The target is aspartate 1-decarboxylase from Gynuella sunshinyii: MLKAKLHQARVTHSMTDQEGACAIDGNLLDMAGLREYEQVHIYNLESGKRFITYVVRGEEGSNIISVNSADAHKTRVGDRIVICAYGYLKDKDLDGFKPRMLYLNTDNTVSHTSNSIPVKSS

The starting binder is a 118-residue nanobody (VHH): QVQLVQSGGGLVQAGGSLRLSCAASVRLSDLSKMGWYRQAPGKQRELVADIYSNGRTVYADSGKGRFTISRDNAKNTVYLQMNRLKPEDTAVYYCHALDSNPYYKGAWGQGTQVTVSS

The predicted pose of the binder on its target:
Amino acid sequence: MLKAKLHQARVTHSMTDQEGACAIDGNLLDMAGLREYEQVHIYNLESGKRFITYVVRGEEGSNIISVNSADAHKTRVGDRIVICAYGYLKDKDLDGFKPRMLYLNTDNTVSHTSNSIPVKSS
Amino acid sequence: QVQLVQSGGGLVQAGGSLRLSCAASVRLSDLSKMGWYRQAPGKQRELVADIYSNGRTVYADSGKGRFTISRDNAKNTVYLQMNRLKPEDTAVYYCHALDSNPYYKGAWGQGTQVTVSS
């Protein structure tokens, strides 16, 4: 099940020699309900590349999104990405389950949140 | 810690132009991004423009087509050229930088008042 999404995050750092896979502002992780070291699937909207990594907690309020280590070859600073996390739920727990989706402004502050994907433009 | 020193700003009539400057205490290559934010009375601070280390620029809608962000790497300075200013552009403008190391704190400039009279 999709449990969390950060929509159109901007890559602030792309560092091959930096440890920490994908460092994300801790406030964003808390709002999305993501724990440090959870697996995420990242989709690069600029290049179409996809990769799987884990998150580490960045400084709260920093607005950073840093793609580090080997995956840094798949992003450039300023790229728009979508970060998705998935979890297992038992059938009995599906009732009332809703993903936490954060829609980000260009500076990685939160514009709004949702529990459903909008399929209709205004 | 990176230090940012702003200059420019002031009072200008509607339709006029201003250029804001922000000098960094480090080489711009040591920063992942520099940008400009503004805060009007009673409003939240909002992005105006960013320039990334690779030269990519991003503009907020409020100043798009009127504002231009640029940099001079030799002077470690980032500029915001503001044209066709409106009273709605009245705010304190702040320069911001992110360090090239994602675990180092960013920095804010001291703020510069821009006032656009009608």

The site spans target strands bearing Arg10, His13, Ala23, Ser66, Gly78 and Asp79, and loops bearing Thr12, Gln18, Glu59, Val77, Thr106 and Asp107. The binder's CDR1 meets Thr12 and His13, CDR2 lies against Arg10 and the Val77 to Asp79 stretch, and CDR3 reaches from His13 toward Ala23 and Glu59. Framework residues Tyr37 and Leu47 rest against the target's Thr106–Asp107 loop. Numbering is sequential along each chain and follows no antibody scheme.

All structures and changes in binding described here are computed, and none is measured. Each variant carries a replacement in the binder and is compared with the working design, the best sequence up to that point.

P102Y is predicted to be strongly deleterious. In CDR3, Pro102 nestles against target His13, Gln18 and Ser66, whereas the tyrosine variant cannot be placed reliably on the target. Tyrosine probably fits this space poorly, and it also removes proline's restraint on the loop backbone.

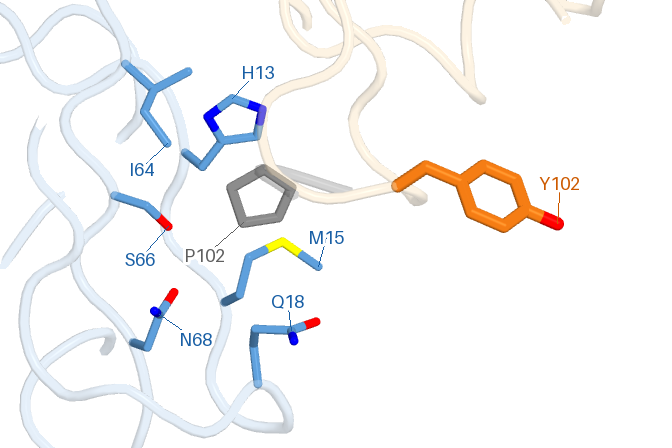
P102Y laid onto the earlier design's pose near target His13, Gln18 and Ser66, with the old side chain gray, the new one orange and target residues blue. Here and below, any dashes link polar atoms that lie close in one sampled model; the description keeps to bonds found in a majority of the models.

For S32N, in CDR1, the prediction is strongly deleterious. Ser32 hydrogen-bonds to the backbone of target Thr12 and touches His13, but with asparagine the binding mode becomes uncertain. A short, branched amide may be unable to reproduce the close approach of a small hydroxyl.

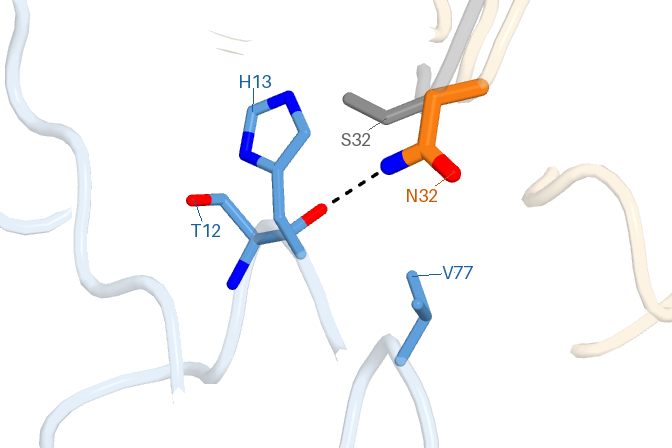
S32N beside target Thr12, His13 and Val77.

Y103I, in CDR3, is predicted to have a large deleterious effect. Tyr103 lies against target Gln18 and Ala23 and hydrogen-bonds to the backbone of Glu19. No dependable complex emerges with isoleucine, which lacks tyrosine's reach, flat ring and hydroxyl.

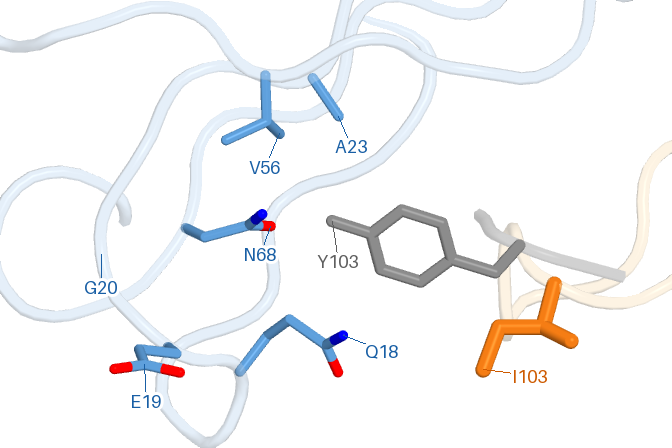
Y103I among target Gln18, Glu19, Ala23 and Val56.

D99Y is predicted to be neutral, and the working design keeps aspartate. This CDR3 position hydrogen-bonds to target His13 through its own backbone, before and after the replacement. A main-chain contact plausibly explains why such different side chains serve about equally.

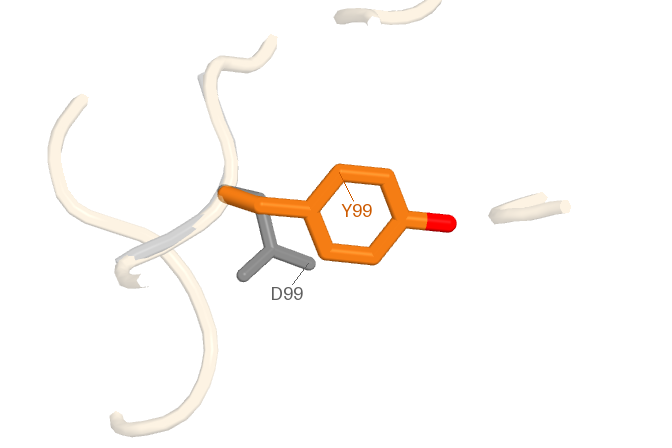
D99Y, with no target residue near enough to be drawn.

The prediction for Y103F is strongly deleterious. Phenylalanine retains the ring that meets target Gln18 and Ala23, yet the model finds no convincing arrangement of the complex. Since only the hydroxyl is removed, this polar tip appears important, perhaps for the bond to the Glu19 backbone, which isoleucine cannot supply either.

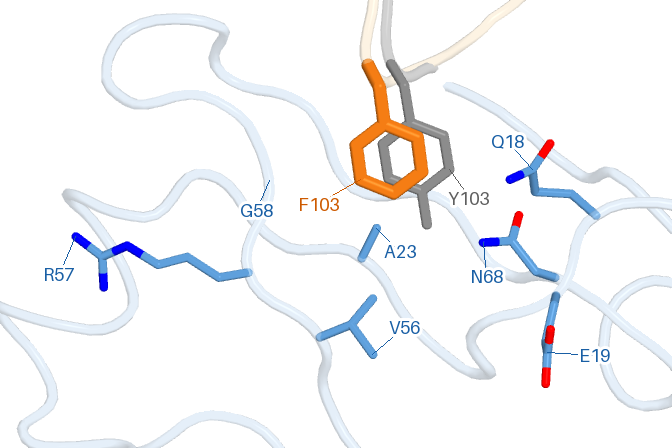
Y103F near target Gln18, Glu19, Ala23 and Val56.

D99P is predicted to be beneficial and enters the working design. The backbone hydrogen bond to target His13 persists and no new contact appears, so the contacts alone do not explain the gain. Proline may hold CDR3 in a shape suited to binding. Loss of the negative charge is a less likely cause, because tyrosine removes it too.

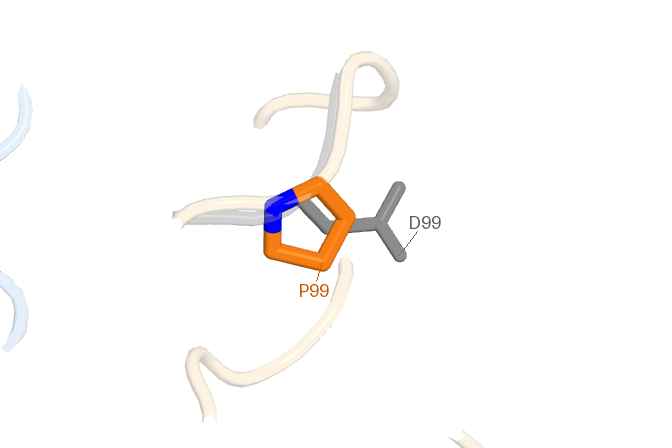
D99P, shown without target residues because none lies close enough.

N54L, in CDR2, is predicted to be highly deleterious. Asn54 touches target Val77 and hydrogen-bonds to its backbone, while the leucine variant has no well-defined position on the target. A compact polar side chain may suit this exposed backbone, or the shape of CDR2 itself, better than a hydrocarbon does.

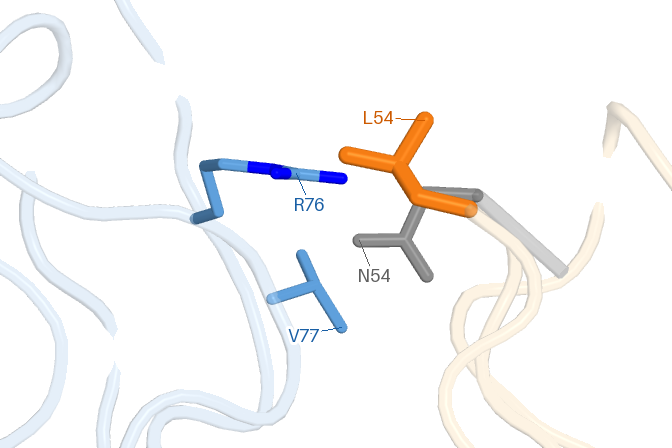
N54L next to target Arg76 and Val77.

A beneficial effect is predicted for V58W, which joins D99P in the working design. Val58, in CDR2, contacts target Arg10 and Thr106, and tryptophan keeps only the Thr106 contact. Elsewhere, binder Asp50 gains a salt bridge with Arg10, Tyr52 comes against that same arginine, and Tyr37 gains a hydrogen bond to target Asp107. Binder Arg56 loses a hydrogen bond to the Gly78 backbone. The benefit may therefore come from the way the large ring reseats neighboring residues around Arg10.

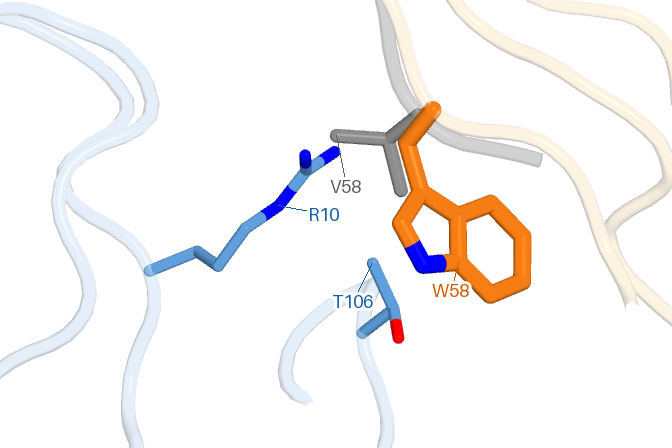
V58W with target Arg10 and Thr106.

R56N is predicted to be strongly deleterious. Arg56, in CDR2, hydrogen-bonds to the backbone of target Val77, lies against Gly78 and forms a salt bridge with Asp79. Asparagine preserves only the hydrogen bond, which suggests that arginine's length and positive charge supply much of its value.

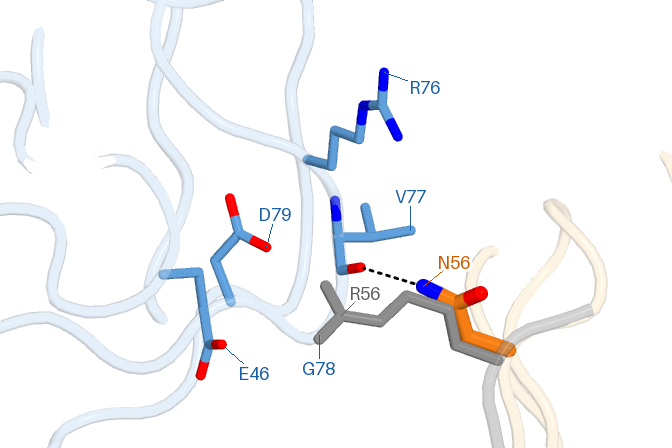
R56N facing target Glu46, Val77, Gly78 and Asp79.

For K33W, in CDR1, the predicted effect is large and deleterious. Lysine and tryptophan both only graze target Arg10, so the direct contact explains little. Binder Tyr52 gains a hydrogen bond to the target Val11 backbone and Leu98 gains contact with His13, while Asn54 loses its bond to the Val77 backbone. The bulky ring may disturb the neighboring loops without adding useful contact of its own.

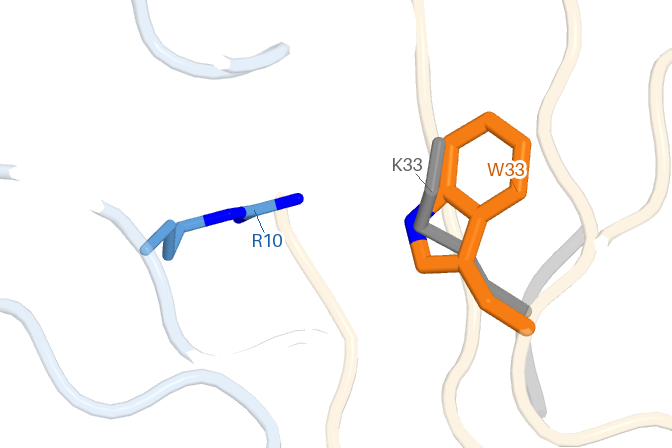
K33W near target Arg10.

R56F is predicted to be severely deleterious. Arginine's contacts with target Val77, Gly78 and Asp79 give way to a complex too uncertain to interpret. Phenylalanine is large but offers neither a charge nor a hydrogen-bond donor, so bulk seems no substitute for polar chemistry here.

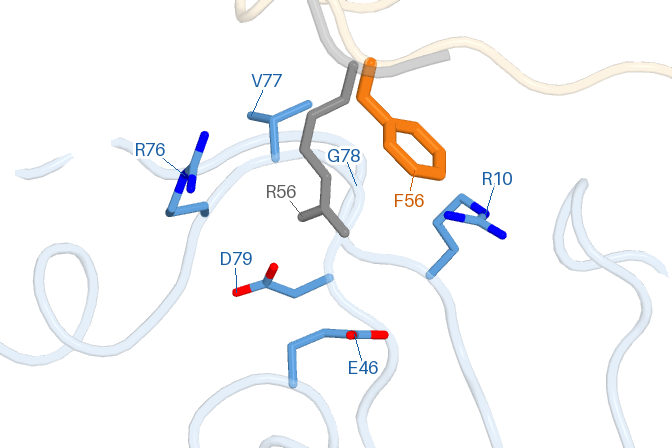
R56F beside target Glu46, Arg76, Val77, Gly78 and Asp79.

S32Q is predicted to be deleterious. Glutamine keeps serine's hydrogen bond to the target Thr12 backbone and its contact with His13, and also reaches Val77, while binder Leu98 gains contact with His13. These contacts do not account for the decline. Both amides may fit less comfortably than serine, with the more flexible glutamine adapting better than asparagine.

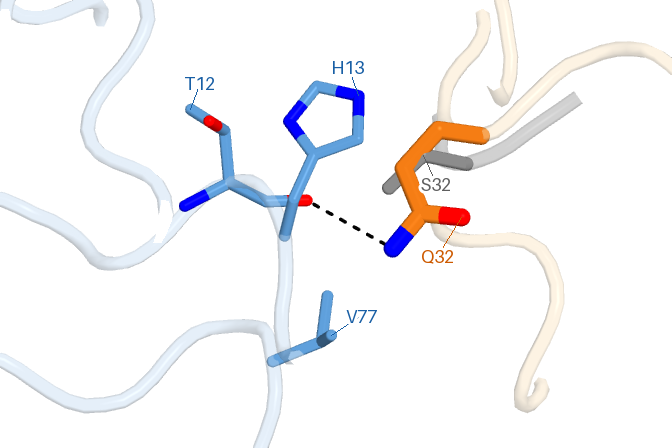
S32Q with target Thr12, His13 and Val77.

A strongly deleterious effect is predicted for P102S. In the working design, proline touches target His13 and Ser66, and serine retains only His13. Binder Tyr52 also loses contact with Thr12, although Leu98 gains His13 and Lys105 gains a backbone hydrogen bond to Glu59 and contact with Gly61. With both a larger and a smaller replacement faring poorly, proline's shape and rigidity probably matter.

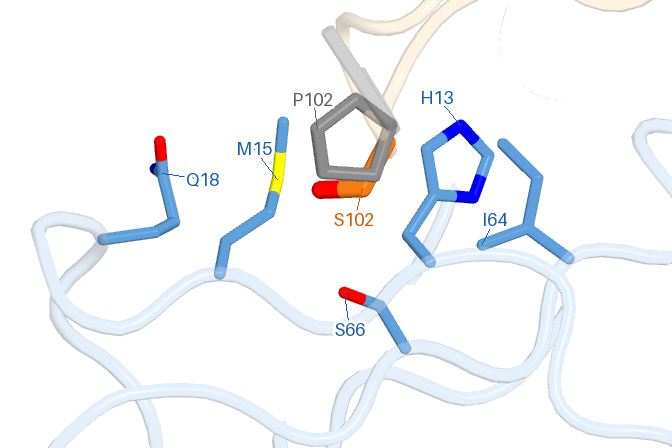
P102S near target His13, Gln18 and Ser66.

R56I is predicted to be highly deleterious. Where arginine engages the target Val77 backbone, Gly78 and Asp79, isoleucine leaves the model without a trustworthy binding mode. The asparagine, phenylalanine and isoleucine variants all lack the charge needed to pair with Asp79, the simplest explanation for their shared outcome.

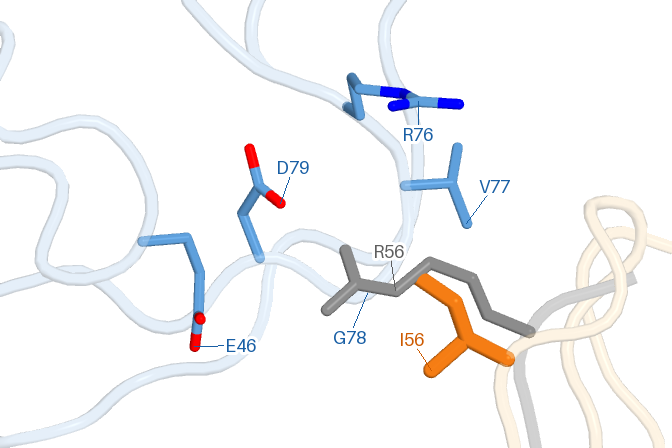
R56I opposite target Glu46, Val77, Gly78 and Asp79.

The prediction for D50Y, in CDR2, is strongly deleterious. Aspartate's salt bridge with target Arg10 is exchanged for a hydrogen bond from tyrosine to the Thr106 backbone. Binder Tyr52 loses contact with Arg10 and Thr12, Asn54 loses its packing against Val77, and Arg56 approaches the like-charged target Arg76, while Leu98 gains contact with His13. The new bond seems a poor trade for the charge pair and the surrounding CDR2 fit.

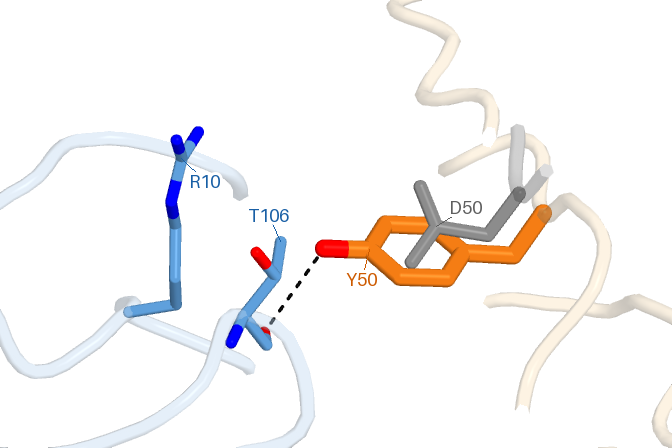
D50Y with target Arg10 and Thr106.

K105L, in CDR3, is predicted to be strongly deleterious. Lys105 only brushes target Glu59 in the working design, whereas leucine sits against both Glu59 and Ser62. As with K33W, binder Tyr52 bonds to the Val11 backbone, Leu98 meets His13, and Asn54 loses its bond to Val77. The added packing may fail to replace the attraction between lysine and this acidic loop, where the starting design has a salt bridge.

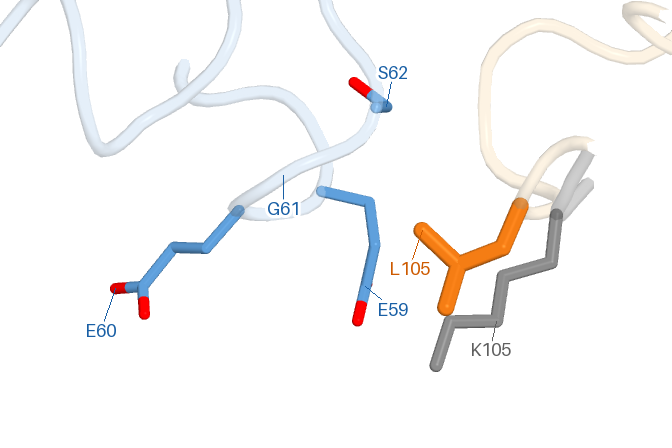
K105L along target Glu59, Glu60, Gly61 and Ser62.

Y52F is predicted to be beneficial and is carried into the working design. In CDR2, phenylalanine keeps tyrosine's contacts with target Arg10, Thr12, Val77 and Gly78. Binder Asn54 loses its hydrogen bond to Val77 and Arg56 comes close to target Arg76, so the contacts offer no clear reason for the gain. Removing the hydroxyl may avoid burying a poorly satisfied polar group. The result also suggests that the Asn54 bond is dispensable, and that its loss alone does not explain N54L, K33W or K105L.

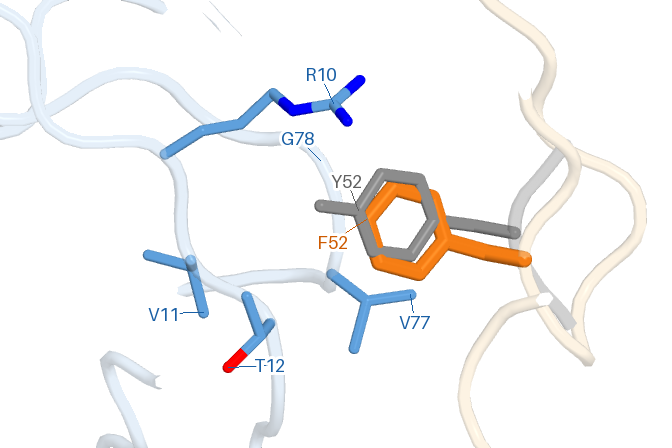
Y52F among target Arg10, Val11, Thr12, Val77 and Gly78.

The best design overall is Y52F/V58W/D99P, which has a confidently modelled interface and is predicted to bind far better than the starting nanobody: QVQLVQSGGGLVQAGGSLRLSCAASVRLSDLSKMGWYRQAPGKQRELVADIFSNGRTWYADSGKGRFTISRDNAKNTVYLQMNRLKPEDTAVYYCHALPSNPYYKGAWGQGTQVTVSS

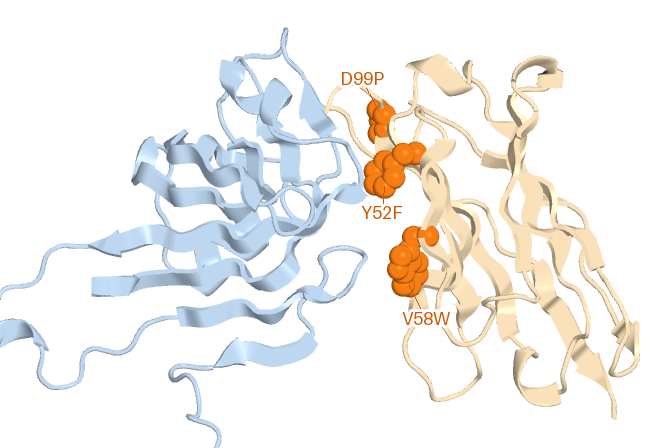
The final complex, with the target pale blue, the binder pale orange and the side chains that differ from the start as orange spheres.

For this target, the predictions favor a CDR2 that combines complementary charges with aromatic packing. Binder Asp50 pairs with target Arg10, and binder Arg56 pairs with Asp79 and, in the final complex, Glu46. Phe52 covers the surface formed by target Arg10, Thr12, Val77 and Gly78, and Trp58 rests on Thr106, with Tyr37 and Leu47 engaging the same target loop. Asparagine is preferred to leucine at binder position 54.

Around target Thr12 and His13, the predictions favor a small serine at binder position 32 and prolines at 99 and 102. Position 103, against target Ala23, prefers tyrosine to phenylalanine or isoleucine, although its hydrogen bond to Glu19 is absent from the final complex. Lysine is favored over leucine at 105, beside target Glu59, and over tryptophan at 33, despite the nearby positive charge of target Arg10.

The replacements to avoid are those that remove the charge at binder positions 50, 56 or 105, enlarge 32 or 33, or give up Asn54, Pro102 or the Tyr103 hydroxyl. Extra contact alone is a poor guide, since Gln32 and Leu105 both touch more of the target and are predicted to weaken binding.